Student: The target is the tRNA methyltransferase TrmO: MNEIKFTPIGYVKNNVRELRFGDFAKEVSEIVVDEKYTEALDGIEDYSHIIIVYWMDKVKEHVIKHQPQGNPEVPIVGIFACRCPARPNPIAITTVKLLERKGNRIKVEGLDVLNGTPVIDIKPHWPQYDKVENAKIPDWVNKLKF

The starting design is an 88-residue minibinder: MKKSKYLSEEDMARMRRAAAKHPEVMRELDEKIARLQAAGVKLTDEQIQRVQEALMIGLVDYGLSRNGPSPEEVLQFNFDYLDKLAAQ

Structure prediction before any mutation:
Amino acid sequence: MNEIKFTPIGYVKNNVRELRFGDFAKEVSEIVVDEKYTEALDGIEDYSHIIIVYWMDKVKEHVIKHQPQGNPEVPIVGIFACRCPARPNPIAITTVKLLERKGNRIKVEGLDVLNGTPVIDIKPHWPQYDKVENAKIPDWVNKLKF
Amino acid sequence: MKKSKYLSEEDMARMRRAAAKHPEVMRELDEKIARLQAAGVKLTDEQIQRVQEALMIGLVDYGLSRNGPSPEEVLQFNFDYLDKLAAQ
């Protein structure tokens, strides 16, 4: 199987030096995009929300099956049927509020990651692509803590 | 701990390594089980193993993301489950 390589387009800058639980909805971070991609941000200011694609670089191992959140009332499922970070390629996505842009720097709210987290890509949030009306999900997802 | 019914030996090894980083969390579960047994609650080996596995699984993700439950919250899921078993 051929390898796929990613080069980060930027890095997260914030005051988060260790992970804490339960208090990330108001976390403000800056994403410092590589200067060569500054113009790739043109027009992003017109969006209230954007999707950050990032690498959870502290993940060293993965599992094939997982019991989400370690809840014994939730079934064991394959890693692709949940959103656990201990996955083969620890890519994460988070939709965040865009607060401002200054050149190659954007300020966002709701990105719950450590300072220095590598960013792979940025996409605008488009409800036409990203919102699914009447989506069916398994009942056990409602037992998870958010 | 006996062989898992649902998890490969490789996955279990990863979970045990994660649990080794949180010995106090694992001890709290063991103490809860012991208290229920001392109170006359009969828990099968399978029921005990299920909560031990669930706790270890929940600890795999700890420190990798802020989106999941804390070790204390994972403990509480398992305490609630044990309390339901005790009420049967």
């Amino acid at each position: 199987m051929n390898e796929i390589k990613f080069t980060p387009i930027g890095y997260v800058k914030n005051n988060v030096r260790e992970l804490r639980f339960g208090d990330f909805a108001k976390e403000v971070s800056e994403i410092v995009v590589d200067e060569k991609y500054t113009e790739a941000l043109d027009g992003i200011e017109d969006y209230s929300h954007i999707i950050i694609v990032y690498w959870m670089d502290k993940v060293k191992e993965h599992v094939i099956k997982h019991q989400p959140q370690g809840n014994p009332e939730v079934p064991i499922v394959g890693i692709f049927a949940c959103r656990c970070p201990a996955r083969p390629n620890p890519i994460a996505i988070t939709t965040v509020k865009l607060l401002e842009r200054k050149g190659n720097r954007i300020k966002v709210e709701g990105l719950d990651v450590l300072n220095g987290t590598p960013v792979i890509d940025i996409k605008p949030h488009w409800p036409q692509y990203d919102k699914v009306e009447n989506a069916k999900i398994p009942d056990w997802v409602n037992k998870l803590k958010f | 701990m006996k062989k898992s019914k649902y998890l490969s030996e490789e996955d279990m090894a990863r979970m045990r390594r994660a649990a080794a980083k949180h010995p106090e969390v694992m001890r709290e579960l063991d103490e809860k089980i012991a208290r229920l047994q001392a109170a006359g609650v009969k828990l099968t080996d399978e029921q005990i193993q299920r909560v031990q596995e669930a706790l270890m699984i929940g600890l795999v993700d700890y420190g990798l993301s802020r989106n999941g439950p804390s070790p204390e919250e994972v403990l509480q899921f398992n305490f609630d489950y044990l309390d339901k078993l005790a009420a049967q």

What is the site like?

Tutor: It is made of target loops, chiefly the stretch from K58 to I76, along with F21, C84, P85, D112 and K145. Every structure and binding outcome here is computed from models of the two proteins together, and none is measured.

Student: Does D61->S, in the binder's third helix, reduce binding?

Tutor: No, predicted binding holds. Serine removes a negative charge, but neither design has a reliable placement on the target, so there are no contacts to compare. The start remains the parent, which changes only when a mutant beats it.

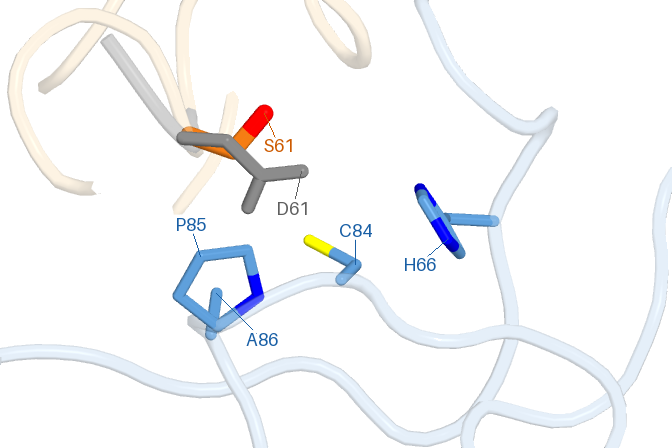
D61->S near target H66 and P85, with the old side chain gray, the new one orange and target residues blue. Only one of the repeated predictions is pictured each time, with dashes for its possible hydrogen bonds; some don't hold up in repeat predictions, and the text doesn't count them.

Student: Tell me plainly whether F77->A, in the fourth helix, helps or harms.

Tutor: Neither, in the prediction. An aromatic ring is lost, and the binder's position stays uncertain.

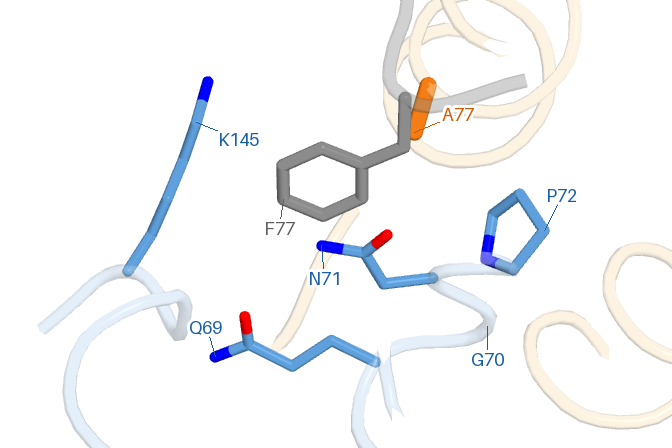
F77->A beside target Q69, N71 and K145.

Student: Does the D11->A mutant retain less affinity than the parent?

Tutor: No, it is predicted to retain about the same. The first helix loses a carboxylate, with no settled interface before or after.

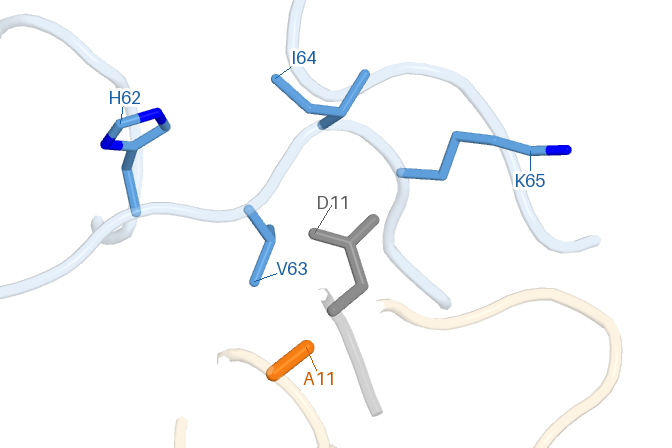
D11->A near target V63, I64 and K65.

Student: Is the V74->N mutant going to bind worse?

Tutor: Yes, worse, by the model. Asparagine is more polar than valine and may suit this spot in the fourth helix less, though no dependable contacts support that inference.

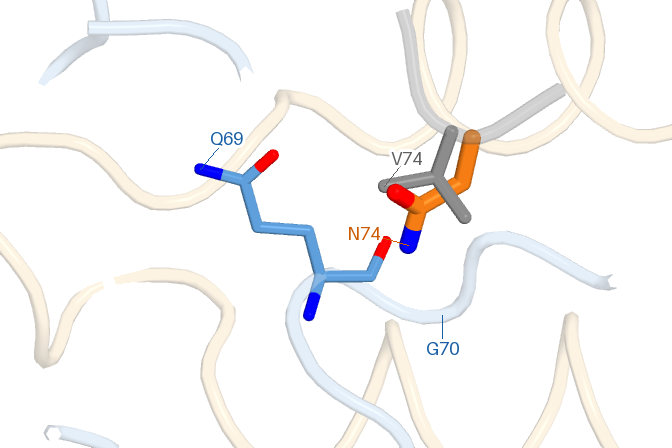
V74->N beside target Q69 and G70.

Student: Weaker or stronger: the binder with R66->I?

Tutor: Neither, as computed. A positively charged loop residue becomes hydrophobic, and the docking remains unresolved.

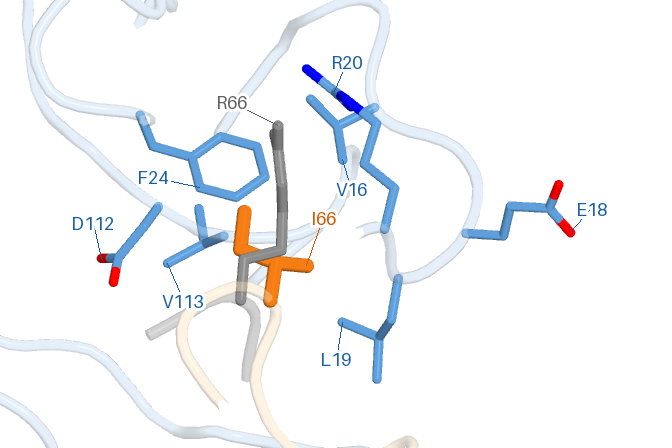
R66->I near target L19, F24 and D112.

Student: Does G63->E reduce binding?

Tutor: No, modelled binding holds. A flexible loop glycine gives way to an acidic side chain, still without a clear binding position.

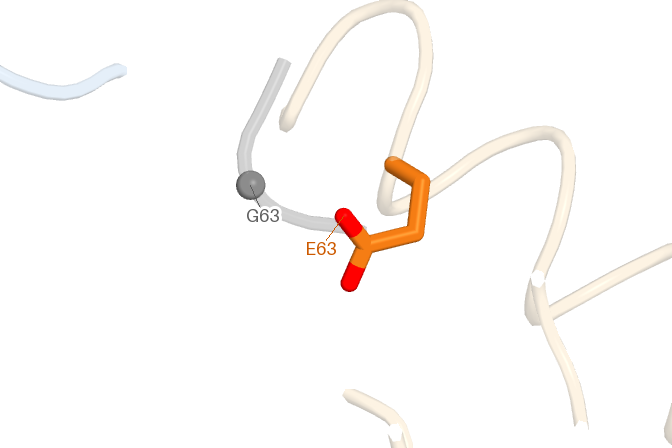
G63->E, with the old binder laid onto the new pose and no target residue near enough to draw.

Student: Does L64->P help or harm?

Tutor: Neither, really, in the prediction. Proline restricts the backbone of that binder loop, but the complex is still too uncertain to interpret.

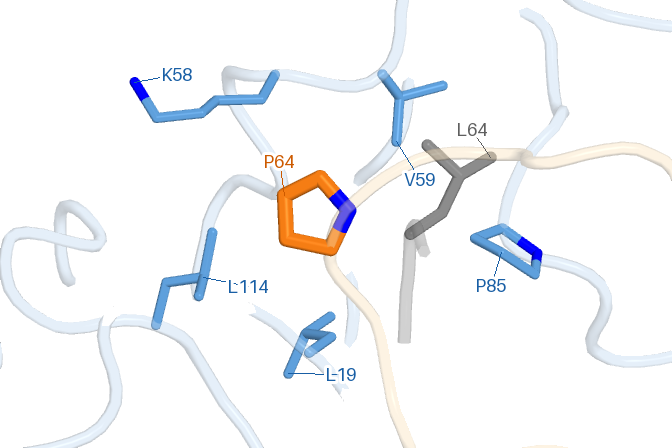
L64->P near target K58, V59 and P85.

Student: Does the mutant with binder E73->W retain less affinity?

Tutor: No, it is predicted to hold more, and it becomes the parent. The binder now takes a definite position, with W73 of its fourth helix against target F21. An indole offers a phenyl ring a broad nonpolar face that glutamate lacks, which plausibly anchors the complex.

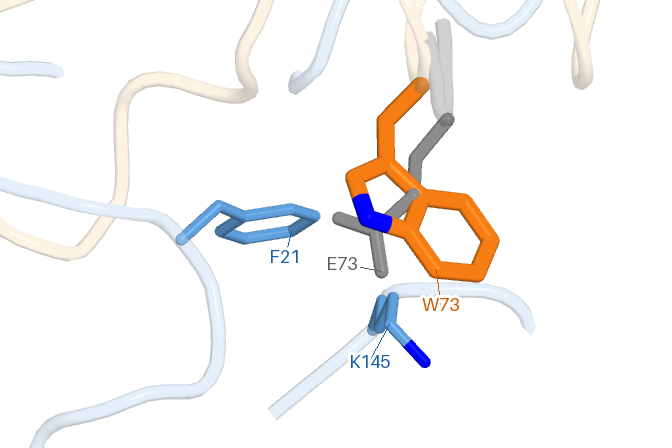
E73->W beside target F21 and K145.

Student: Is adding I57->W going to make it bind worse?

Tutor: No, it is expected to bind about equally. From the third helix, isoleucine touches target H66 and Q67, and tryptophan also reaches V63 and K65. Binder R66 gains a salt bridge to target D112, while binder K84 loses contact with target E73. The wider footprint brings no clear benefit, so I57 stays.

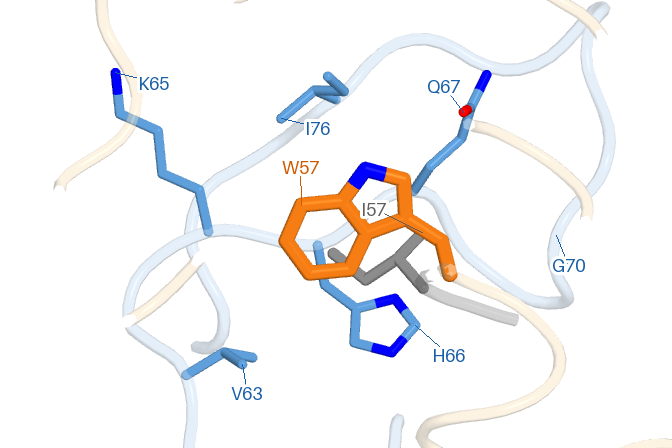
I57->W among target V63, K65, H66 and Q67.

Student: Weaker or stronger with D11->Q?

Tutor: Weaker, the model says. In this parent, D11 lies against target V63 and I64 and hydrogen-bonds to the backbone of I64 and K65. With glutamine, the binder loses its defined position. A short carboxylate probably fits that backbone better than a longer amide. Alanine's earlier neutrality came in a parent with no settled interface to lose.

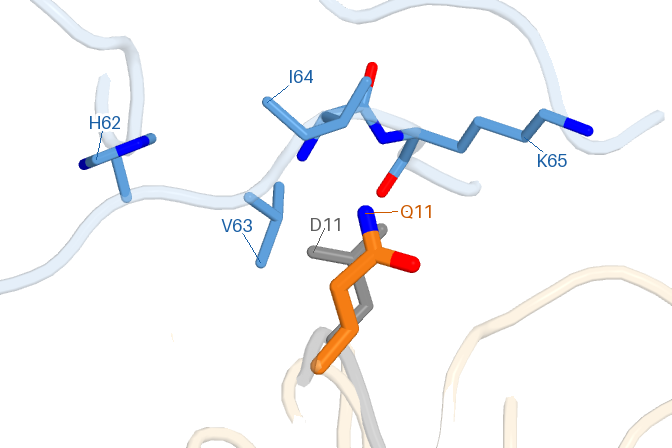
D11->Q near target V63, I64 and K65.

Student: Does R17->H, in the first helix, reduce binding?

Tutor: No, predicted binding holds. Arginine forms a salt bridge with target E61, whereas histidine only grazes it, so that charge pair seems dispensable. The parent keeps R17.

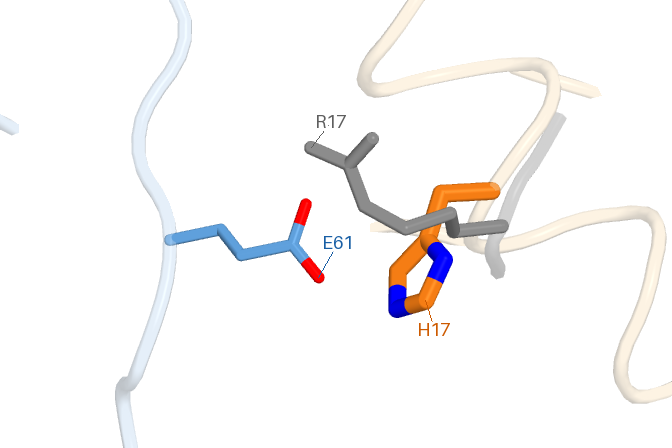
R17->H beside target E61.

Student: Tell me whether D61->T helps or harms.

Tutor: It harms predicted binding. Binder D61 hydrogen-bonds to target H66 and rests against both it and P85. With threonine, the docking becomes uncertain. Its branch close to the backbone may fit this helical position poorly.

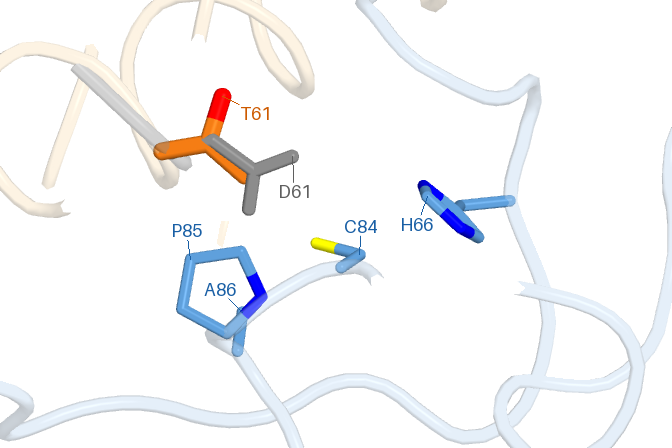
D61->T near target H66, C84 and P85.

Student: Does the D61->Y mutant retain less affinity than the parent?

Tutor: Yes, less, as computed. Again the binder has no reliable placement. Tyrosine may be too bulky for the space aspartate occupies by target H66 and P85.

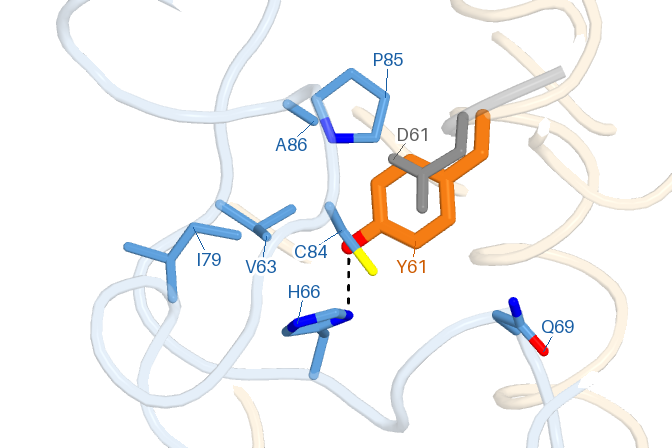
D61->Y among target H66, I79, C84 and P85.

Student: Is the R14->V mutant going to bind worse?

Tutor: No, it is predicted to bind better, and V14 joins W73 in the parent. Arginine, in the first helix, touches target H62 and V63 and hydrogen-bonds to the H62 backbone. Valine gives up that bond and sits against target E61 and V63. Compact nonpolar contact appears to be worth more here, even though binder F77 loses touch with target Q69.

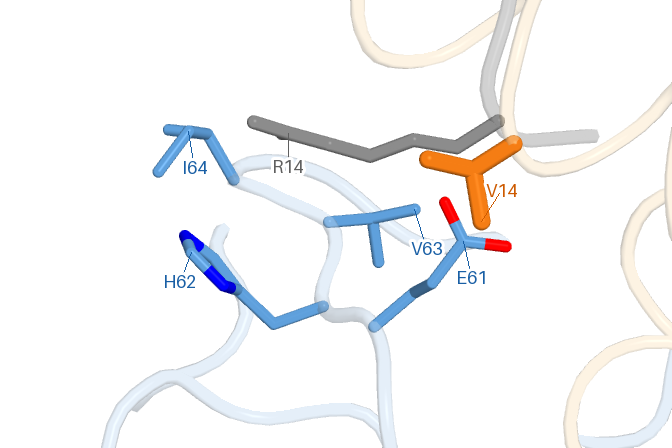
R14->V beside target E61, H62 and V63.

Student: Weaker or stronger: the binder with N78->H?

Tutor: Weaker, by prediction. Asparagine, in the fourth helix, hydrogen-bonds to the backbone of target G70 and touches P72. Histidine keeps only the P72 contact. Binder R50 also parts from target P72, and binder K84 from target E73, suggesting that the small amide helps seat this whole edge.

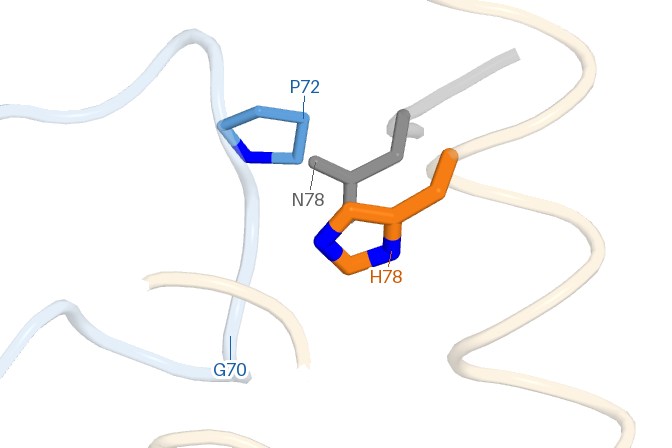
N78->H beside target G70 and P72.

Student: Does V14->S reduce binding?

Tutor: Yes, it greatly reduces predicted binding. Serine hydrogen-bonds to target E61 and the H62 backbone, but loses valine's snug contact with E61 and V63. Both arginine and serine bond to that backbone and both trail valine, so nonpolar contact is probably what counts.

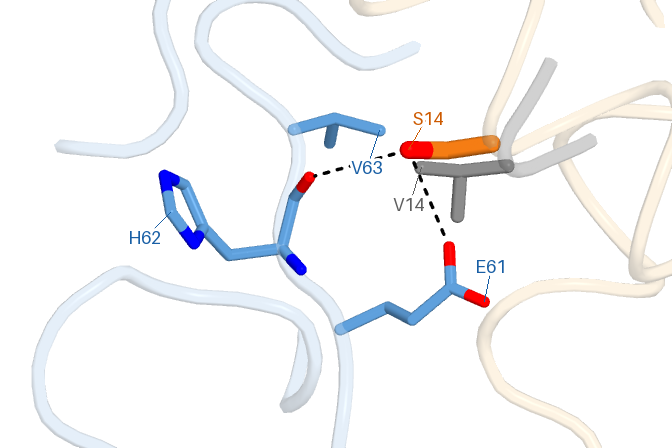
V14->S beside target E61, H62 and V63.

Student: Does D61->T help or harm now that the parent carries V14?

Tutor: It harms modelled binding here too. This time the binder stays docked, with threonine against target C84 and P85, but aspartate's hydrogen bond to target H66 is gone.

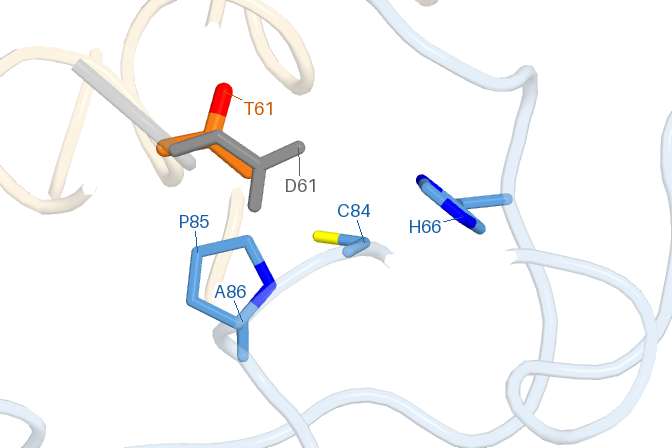
D61->T with target H66, C84, P85 and A86.

Student: Does the D61->P mutant retain less affinity?

Tutor: No, it is expected to retain about the same, so D61 stays. Proline also lacks the hydrogen bond, yet it touches target H66 as well as C84 and P85. Engaging H66, through either a bond or a compact nonpolar surface, may be what threonine misses.

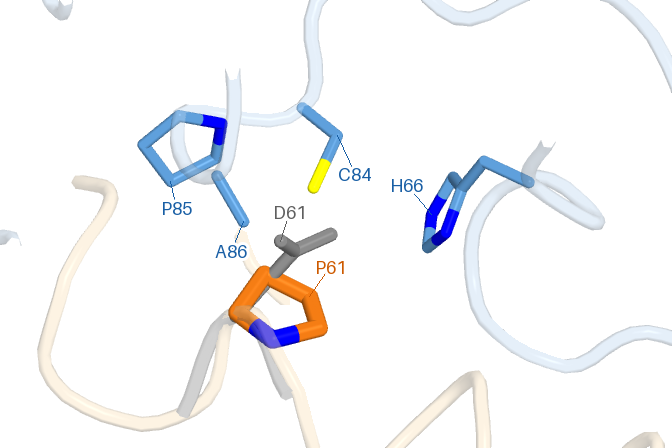
D61->P near target H66, C84 and P85.

Student: Is the L7->Y mutant going to bind worse?

Tutor: No, better, in the prediction, and the edit is kept. From a binder loop, both side chains lie against target K65 and I76. The ring may cover the lysine's hydrocarbon stem and the isoleucine more fully, though the unchanged partners don't establish that. Elsewhere, binder I57 gains contact with target V63, and binder F77 regains target Q69.

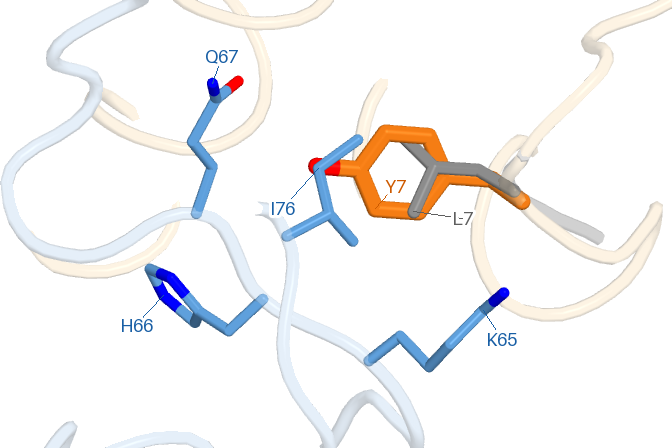
L7->Y beside target K65 and I76.

Student: Which design ranks best overall?

Tutor: The one carrying L7->Y, R14->V and E73->W. It is predicted to bind far better than the start, with a confidently modelled interface. Its sequence is: MKKSKYYSEEDMAVMRRAAAKHPEVMRELDEKIARLQAAGVKLTDEQIQRVQEALMIGLVDYGLSRNGPSPEWVLQFNFDYLDKLAAQ

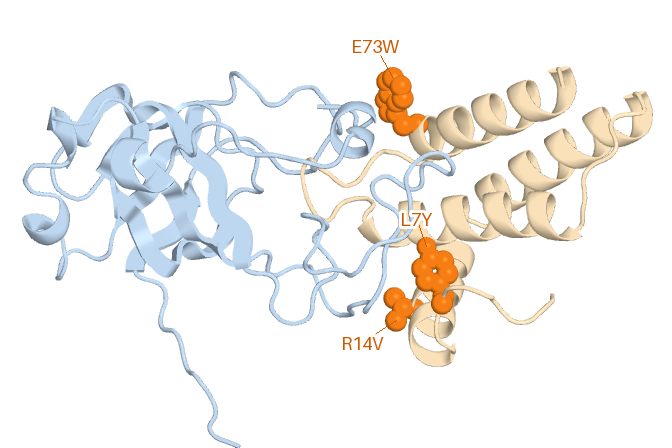
The final complex, with the target pale blue, the binder pale orange and side chains that differ from the start as orange spheres.

Student: What does this target want from a binder?

Tutor: The predictions favor tryptophan at binder position 73 against target F21, compact nonpolar valine at 14 against target V63, and tyrosine at 7 over target K65 and I76.

They also favor short polar side chains where the target's loops expose backbone: binder D11 at target I64 and K65, and binder N78 at target G70. Binder position 61 does best with something small that engages target H66, either aspartate or proline. Extra bulk at 57 and the salt bridge from 17 seem to matter little.

They disfavor serine at 14 most strongly, and also glutamine at 11, threonine or tyrosine at 61, asparagine at 74 and histidine at 78. On these loops, the predictions reward a side chain that fits its spot more than one that simply adds contacts or hydrogen bonds.